The target is the Stage 0 sporulation protein A homolog from Lachnospiraceae, possibly a single domain of it.

Target sequence: MFNLSLIEGKILKKILIVEDGVTFLGLLSHVLRNQFEIYEACGVNEALKLLENISVDLICSDYNMPGGTGLELLEQLHRSGKKIPFILMSGTEDSFVTHSVKFYGGTFCNKTDSDLLTTIRKKANCE

Starting binder sequence: MKEEKKELIEKVESYLEKISGKVKDPEVRLALKLLLQIARETDDLEEIRKLFRFLEKSVEKKERQ

Here is the predicted structure of the unmutated complex.
């Protein structure tokens, strides 16, 4: 006996969340974990090391982190030829950052936007 | 049940407004805004209350610093 809903849910899209704020990271991971397979990193170096061993369908990274920015992470992935969908989250909007993210093929999202979860879900499922 | 959810959301919004000028680190404020997004998606009020209480404690910890 075979259940179609089990087939549709058996392969969860994989999201890497890169965020140094433990409270925000924990909450974001909690809400998304019922729909996605969540991987967590607290900074650029941990994220890059994790990506050596796993494939993900979306990277959702904070901008300002100790040891490097999410834009630097995106730039490094771009240079390595990786075309992983990428959301850069920031609490402020800066035109240089926004244009740079688009140049490297990523998506910018303001962390204060009420659409953050919707944006993450759309990107993870569409690409 | 809808009335209880509305009251809880208003409580979170009021708390967020109260602390917005007091806590310099934006992490907890951003987490409270995310909680409001979560609350629009679920009717599990105990889960929302649990997460809110967790965030309130995070604010108390940062204010002591």
């Amino acid at each position: 006996m075979f259940n179609l809903s089990l087939i549709e849910g058996k392969i969860l899209k994989k999201i890497l969340i890169v965020e140094d704020g433990v409270t925000f990271l924990g909450l974001l991971s909690h809400v998304l974990r019922n729909q996605f397979e969540i991987y967590e990193a607290c900074g650029v170096n941990e994220a890059l090391k994790l990506l050596e061993n796993i494939s993900v369908d979306l990277i959702c990274s904070d901008y300002n982190m100790p040891g490097g920015t999410g834009l630097e992470l995106l730039e490094q992935l771009h240079r390595s030829g990786k075309k992983i969908p990428f959301i850069l989250m920031s609490g402020t909007e800066d035109s240089f950052v926004t244009h740079s993210v688009k140049f490297y093929g990523g998506t910018f999202c303001n962390k204060t936007d009420s659409d953050l979860l919707t944006t993450i879900r759309k990107k993870a499922n569409c690409e | 049940m809808k009335e209880e959810k509305k009251e809880l959301i208003e409580k979170v919004e009021s708390y967020l407004e109260k602390i917005s000028g007091k806590v310099k680190d934006p992490e907890v404020r951003l987490a409270l805004k995310l909680l409001l997004q979560i609350a629009r998606e679920t009717d599990d009020l105990e889960e929302i209350r649990k997460l809110f209480r967790f965030l309130e404690k995070s604010v108390e910890k940062k204010e002591r610093q």

Every structure and every change in binding described here is a computational prediction, not an experimental observation.

Q: What does p.Leu34Tyr, in the binder's second helix, do to the starting design?

A: Predicted affinity decreases. Leu34 rests in a hydrophobic patch formed by target Phe24, Leu27, Leu28 and Leu117. Tyrosine adds hydrogen bonds to the target backbone at Lys111 and Asp113 but loses Leu28, and binder Ile38 loses target Leu27. The larger ring probably disturbs more than its hydroxyl repays. The starting design remains the reference, the best design so far.

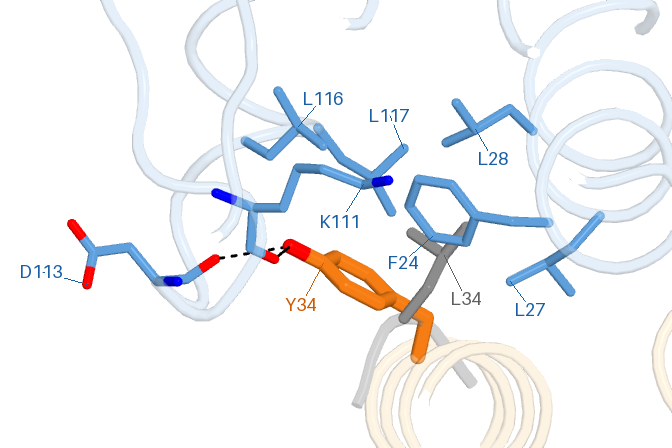
The p.Leu34Tyr site near target Phe24, Leu27, Leu28 and Leu117, with the old side chain gray, the new one orange and target residues blue. Throughout, dashed lines are the polar contacts of just the one model drawn; a bond that most other predictions lack is treated as absent in the text.

Q: How does p.Gln37Thr, a turn further along that helix, compare?

A: Predicted affinity is essentially unchanged. The shorter threonine keeps glutamine's contact with target Ser114 but gives up its hydrogen bond to the backbone of target Asp113, which suggests that this bond contributes little. The mutation is not kept.

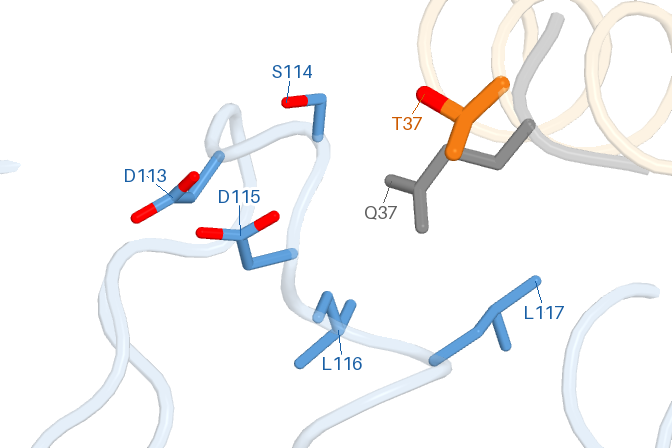
The p.Gln37Thr site beside target Asp113, Ser114 and Leu117.

Q: What happens when p.Ala31Ile and p.Ile38Arg are combined in the second helix?

A: The result is a large predicted loss, and the pair is discarded. In the reference, Ala31 lies against target Phe24, and Ile38 against target Leu27 and Val31. The mutant cannot be placed reliably on the target. Crowding at 31 or a charge on a nonpolar surface at 38 could each be responsible.

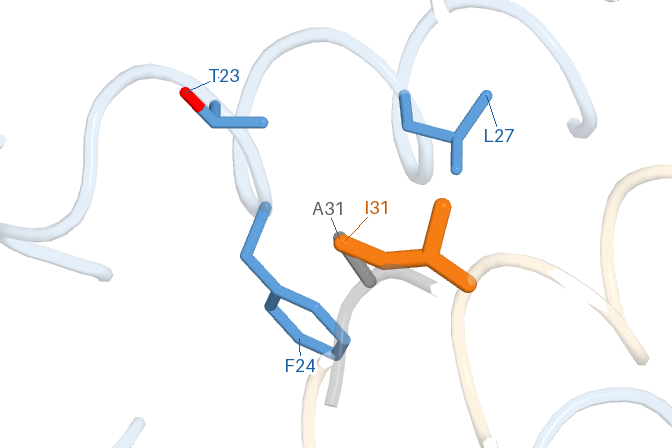
The p.Ala31Ile site with target Thr23, Phe24 and Leu27.

Q: How does the binder respond to p.Leu34Glu?

A: Predicted affinity decreases sharply, and no dependable binding arrangement emerges. Burying a carboxylate among target Phe24, Leu27, Leu28 and Leu117 would strip away its water without supplying a counter-charge, a likely reason for the loss. Leu34 stays.

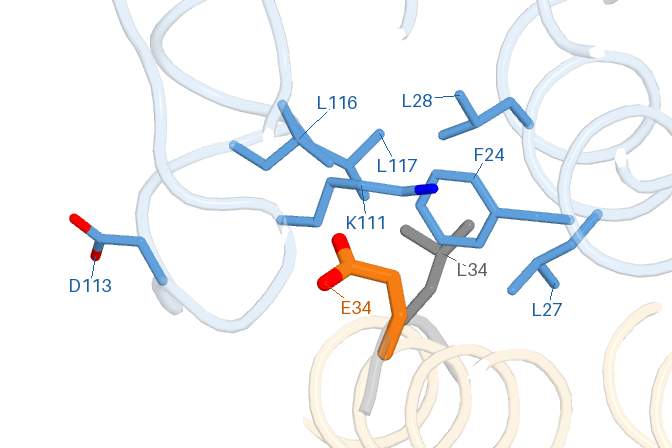
The p.Leu34Glu site among target Phe24, Leu27, Leu28 and Leu117.

Q: What is the effect of p.Leu51Ala with p.Ser58Ala, both in the binder's third helix?

A: There is a predicted gain, and this mutant becomes the reference. Leu51 sits against target Leu27 and His30, which alanine only grazes, while position 58 just brushes target Thr23 before and after. Elsewhere, binder Glu27, Ala31 and Phe54 pick up contacts with target Phe24, Thr23 and Leu27, respectively. Less bulk may let the helices settle closer, and alanine favors helices more than serine does, but neither mutation can be credited alone.

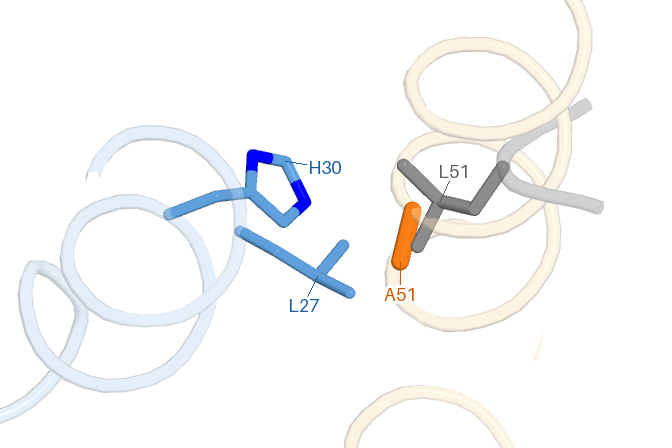
The p.Leu51Ala site facing target Leu27 and His30.

Q: What follows from p.Leu34Trp?

A: A large predicted loss follows, with no trustworthy model of the complex. Tryptophan is hydrophobic, but its double ring is probably too big for the space that leucine fills beside target Phe24, Leu27 and Leu28. Together with tyrosine and glutamate, it suggests that both size and polarity matter here. The reference stands.

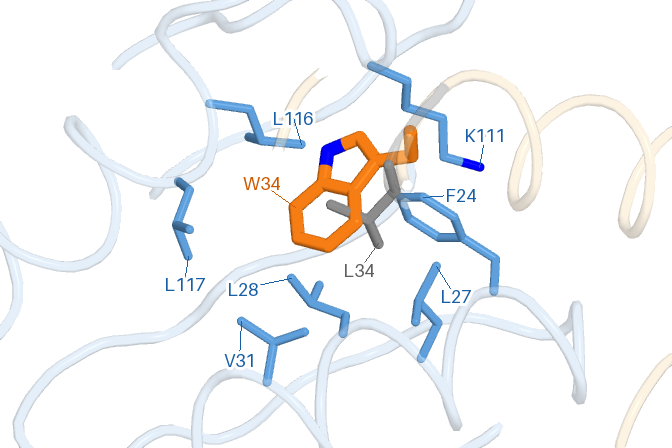
The p.Leu34Trp site with target Phe24, Leu27, Leu28 and Leu117.

Q: How does a mutant carrying p.Leu30Ala and p.Leu35Ile in the second helix fare?

A: Its predicted affinity decreases greatly, so neither mutation is retained. Binder Leu30 normally covers target Phe24 and Lys111, whereas Leu35 scarcely reaches target Leu27. The mutant's placement is too uncertain to read contacts from. Losing the cover over Phe24 is a plausible cause, although isoleucine, branched close to the backbone, might also strain the helix.

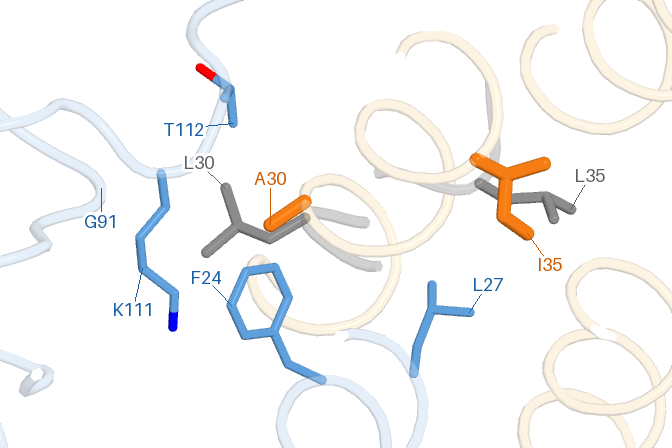
The p.Leu30Ala and p.Leu35Ile sites near target Phe24, Leu27 and Lys111.

Q: What if p.Leu35Ile is paired with p.Ala31Lys instead?

A: The predicted loss is again large, and the reference is unchanged. Where Ala31 fits against target Thr23 and Phe24, lysine forms salt bridges with target Glu19 and Asp62, and Ile35 now meets target Phe24. However, the binder shifts, and its Glu27 loses target Gly21 and Thr23 while approaching the like charge of target Asp62. The salt bridges apparently cannot make up for that displacement.

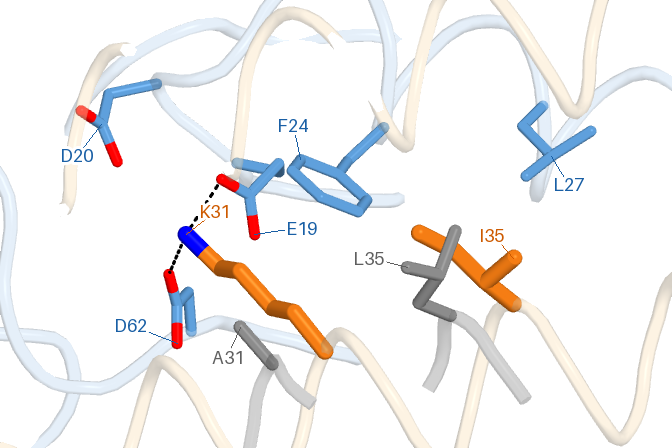
The p.Ala31Lys and p.Leu35Ile sites with target Glu19, Phe24 and Asp62, the reference binder overlaid on the mutant's pose.

Q: What does p.Glu27Leu, early in the second helix, do?

A: Predicted affinity decreases steeply, and the complex can no longer be modelled with confidence. Glu27 hydrogen-bonds to the backbone of target Val22, Thr23 and Phe24, at the start of a helix. Such sites expose backbone NH groups that welcome a carboxylate. Leucine cannot accept hydrogen bonds, so it probably removes an anchor. It is not adopted.

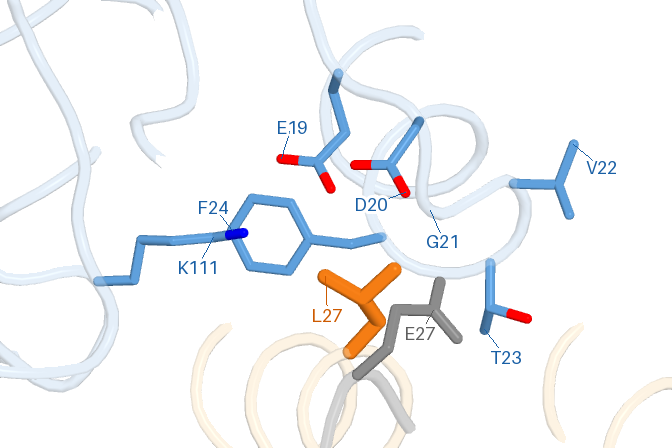
The p.Glu27Leu mutant overlaid on the reference pose, beside target Gly21, Val22, Thr23 and Phe24.

Q: And what does p.Glu27Asp do at the same position?

A: Predicted affinity increases, making this the new reference. Aspartate preserves the bonds to the backbone of target Val22, Thr23 and Phe24 and adds one to the Thr23 side chain. Binder Val28 also comes to rest on target Thr23. The shorter, less flexible side chain seems to cap the target helix more snugly, despite lying near the negative charge of target Glu19.

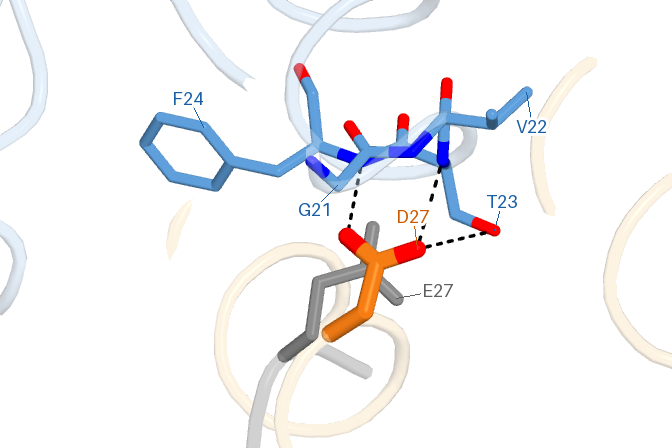
The p.Glu27Asp site with target Gly21, Val22, Thr23 and Phe24.

Q: What comes of p.Thr42Glu, in the loop after the second helix, together with p.Phe54Met in the third?

A: The pair brings a predicted gain and is carried forward. Thr42 has no lasting contact with the target, whereas glutamate lies against target Val31 and forms a salt bridge with target Arg121. Phe54 touches target Gly26 and Leu27, while the flexible methionine lies across Leu27 and His30. Binder Glu47 also gains a hydrogen bond to target His30. Either the charge pairing or the repacking could account for the improvement.

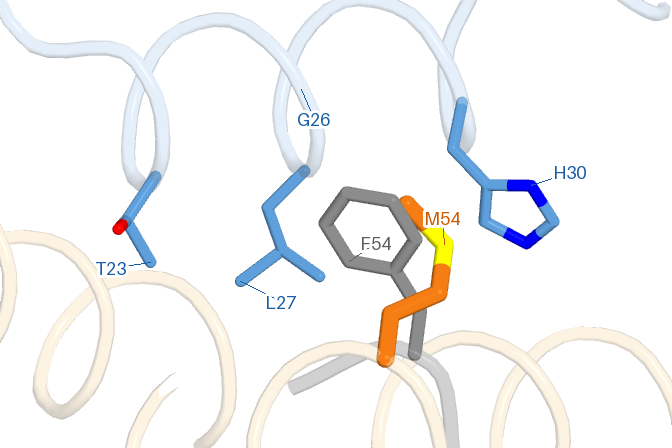
The p.Phe54Met site near target Gly26, Leu27 and His30.

Q: How do p.Ile38Ala and p.Ala58Gly affect the design?

A: Together they cause a large predicted loss and are dropped. Ile38 spans target Leu27 and Val31, but alanine reaches only Val31. Glycine gives up the contact that Ala58 makes with target Thr23, and binder Met54 and Glu42 lose target Leu27 and Val31, respectively. Thinner hydrophobic packing and a floppier third helix may both contribute.

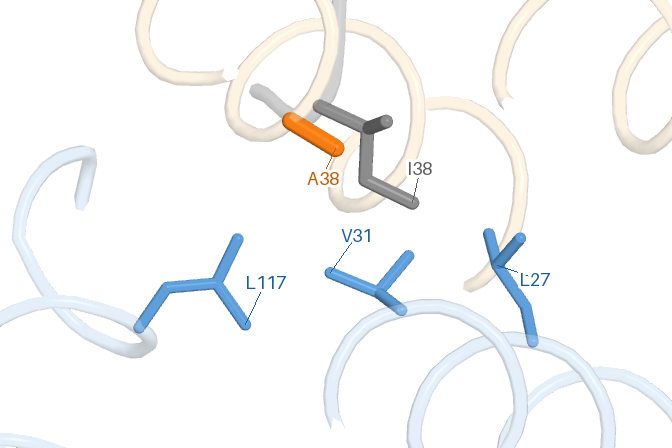
The p.Ile38Ala site with target Leu27, Val31 and Leu117.

Q: What about p.Lys33Ile with p.Glu41Asp, both in the second helix?

A: Predicted affinity holds roughly steady, and the reference stays as it is. Isoleucine touches target Thr112 just as lysine does. By this stage Glu41 makes only glancing contact with target Ser114, Leu117 and Thr118, and aspartate is similarly peripheral. Both positions appear tolerant, unless opposing effects cancel.

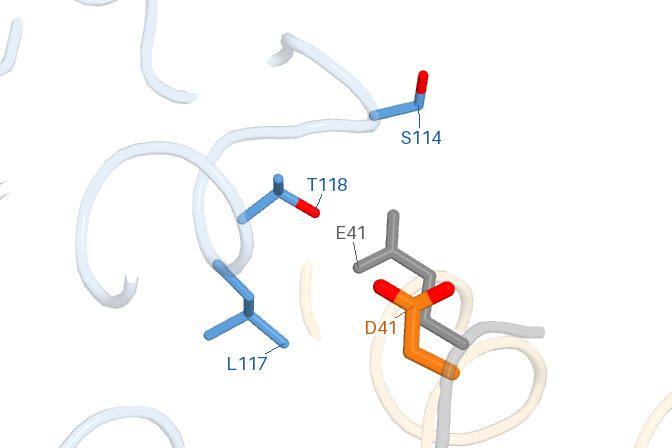
The p.Glu41Asp site near target Ser114, Leu117 and Thr118.

Q: How does p.Asp27Ser compare with the reference?

A: Predicted affinity decreases, so Asp27 remains. Serine hydrogen-bonds to the backbone of target Gly21, Thr23 and Phe24, but loses aspartate's bonds to the Val22 backbone and the Thr23 side chain. A neutral hydroxyl seems only a partial substitute for a carboxylate at the positive end of a helix, even though it avoids repulsion from target Glu19.

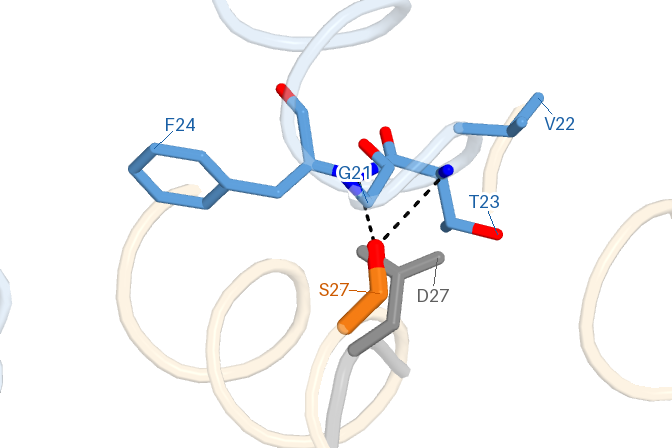
The p.Asp27Ser site with target Gly21, Val22, Thr23 and Phe24.

Q: What results from combining p.Ala31Val and p.Glu42Arg?

A: There is a large predicted loss, and both are rejected. Valine meets target Leu27 in place of alanine's partner, Thr23. Arginine forfeits the salt bridge to target Arg121 and the contact with target Val31, merely skimming target Asn34 and Gln35. The binder shifts, and its Asp27 loses the bonds to the backbone of target Val22 and Thr23. Extra bulk at 31, reversed charge at 42, or both may dislodge it.

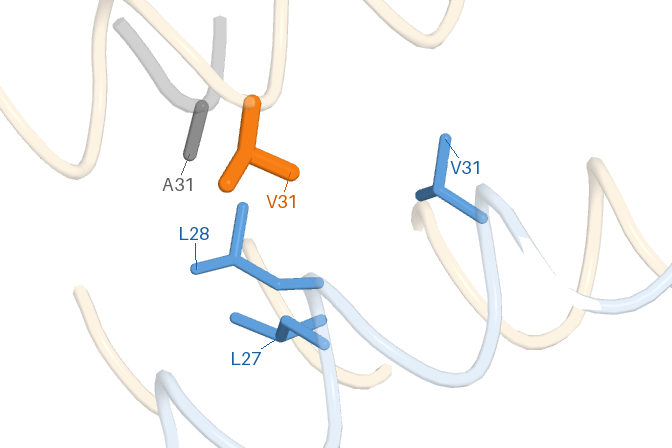
The p.Ala31Val site with target Leu27, Leu28 and Val31, the reference binder overlaid on the mutant's pose.

Q: Where do p.Leu30Phe and p.Leu35Gln leave the binder?

A: They leave it with a large predicted loss and no well-defined position on the target, so the reference is retained. Phenylalanine may be too bulky where Leu30 meets target Phe24 and Lys111. Alternatively, polar glutamine may be a poor replacement for Leu35, which lies at the fringe of target Leu27 and could support the binder's own fold. The pair does not separate these explanations.

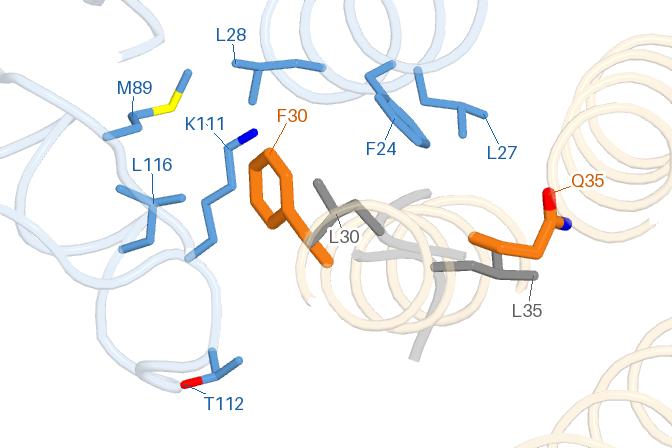
The p.Leu30Phe and p.Leu35Gln sites near target Phe24, Leu27 and Lys111.

Q: What happens when p.Ala31Gly is introduced with p.Gln37Thr?

A: Predicted affinity increases, and the mutant becomes the reference. Ala31 presses on target Thr23, whereas glycine only lightly touches Thr23, Phe24 and Leu27. Threonine keeps target Ser114, gives up glutamine's contacts with Leu116 and the Asp113 backbone, and takes over target Leu117 from binder Leu34. Since p.Gln37Thr alone makes little difference in the starting design, extra room at 31 may be what helps, though the background has changed and glycine is never tested alone.

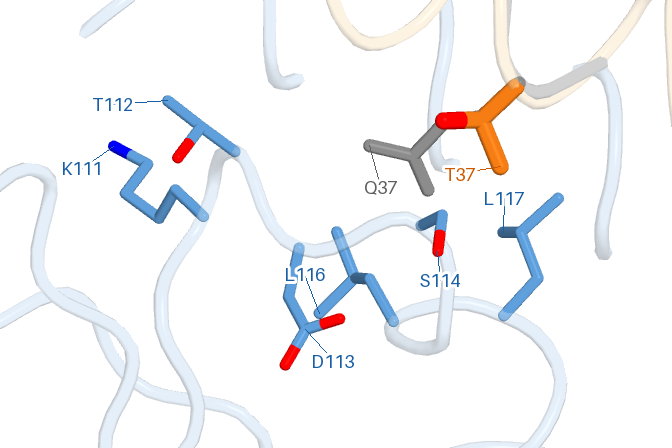
The p.Gln37Thr site with target Asp113, Ser114, Leu116 and Leu117.

This mutant is the best design overall, with a confidently modelled interface and a large predicted gain over the start. It carries p.Glu27Asp, p.Ala31Gly, p.Gln37Thr, p.Thr42Glu, p.Leu51Ala, p.Phe54Met and p.Ser58Ala.

Final binder sequence: MKEEKKELIEKVESYLEKISGKVKDPDVRLGLKLLLTIAREEDDLEEIRKAFRMLEKAVEKKERQ

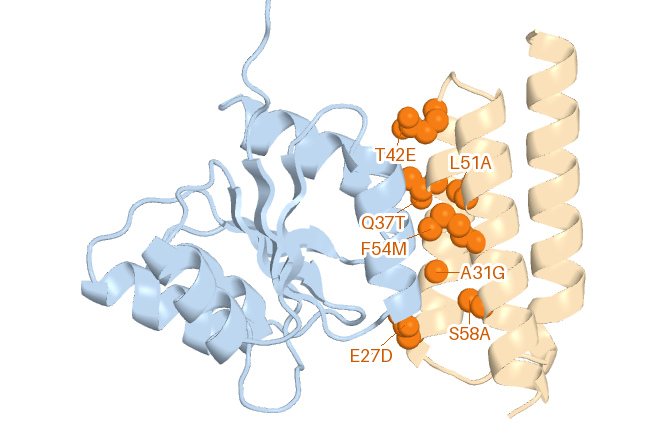
The whole final complex, with the target pale blue, the binder pale orange and side chains that differ from the start as orange spheres.

The predictions favor a binder that caps the target helix at Val22, Thr23 and Phe24 and covers the hydrophobic surface beside it. The clearest preferences are at binder positions 27 and 34. Position 27 needs a hydrogen-bond acceptor, ideally a short carboxylate: aspartate does better than glutamate or serine, and leucine does poorly. Position 34 suits leucine, set against target Phe24, Leu27 and Leu28, rather than a charged or large aromatic side chain.

The remaining preferences rest on paired mutations and are less certain. The predictions favor keeping binder Leu30 over target Phe24, Ile38 against target Val31, and Leu35 alongside them. They favor glycine or alanine at binder position 31, where every mutant with a larger residue suffers a large predicted loss. Glutamate at 42 complements target Arg121, while Ala51, Met54 and Ala58 suit the third helix where it faces target Thr23, Leu27 and His30. Binder positions 33, 37 and 41 look more forgiving. Above all, the predictions argue against adding bulk or charge at the center of the interface, thinning its hydrophobic packing at 30 or 38, or gaining new polar contacts at the expense of the helix cap.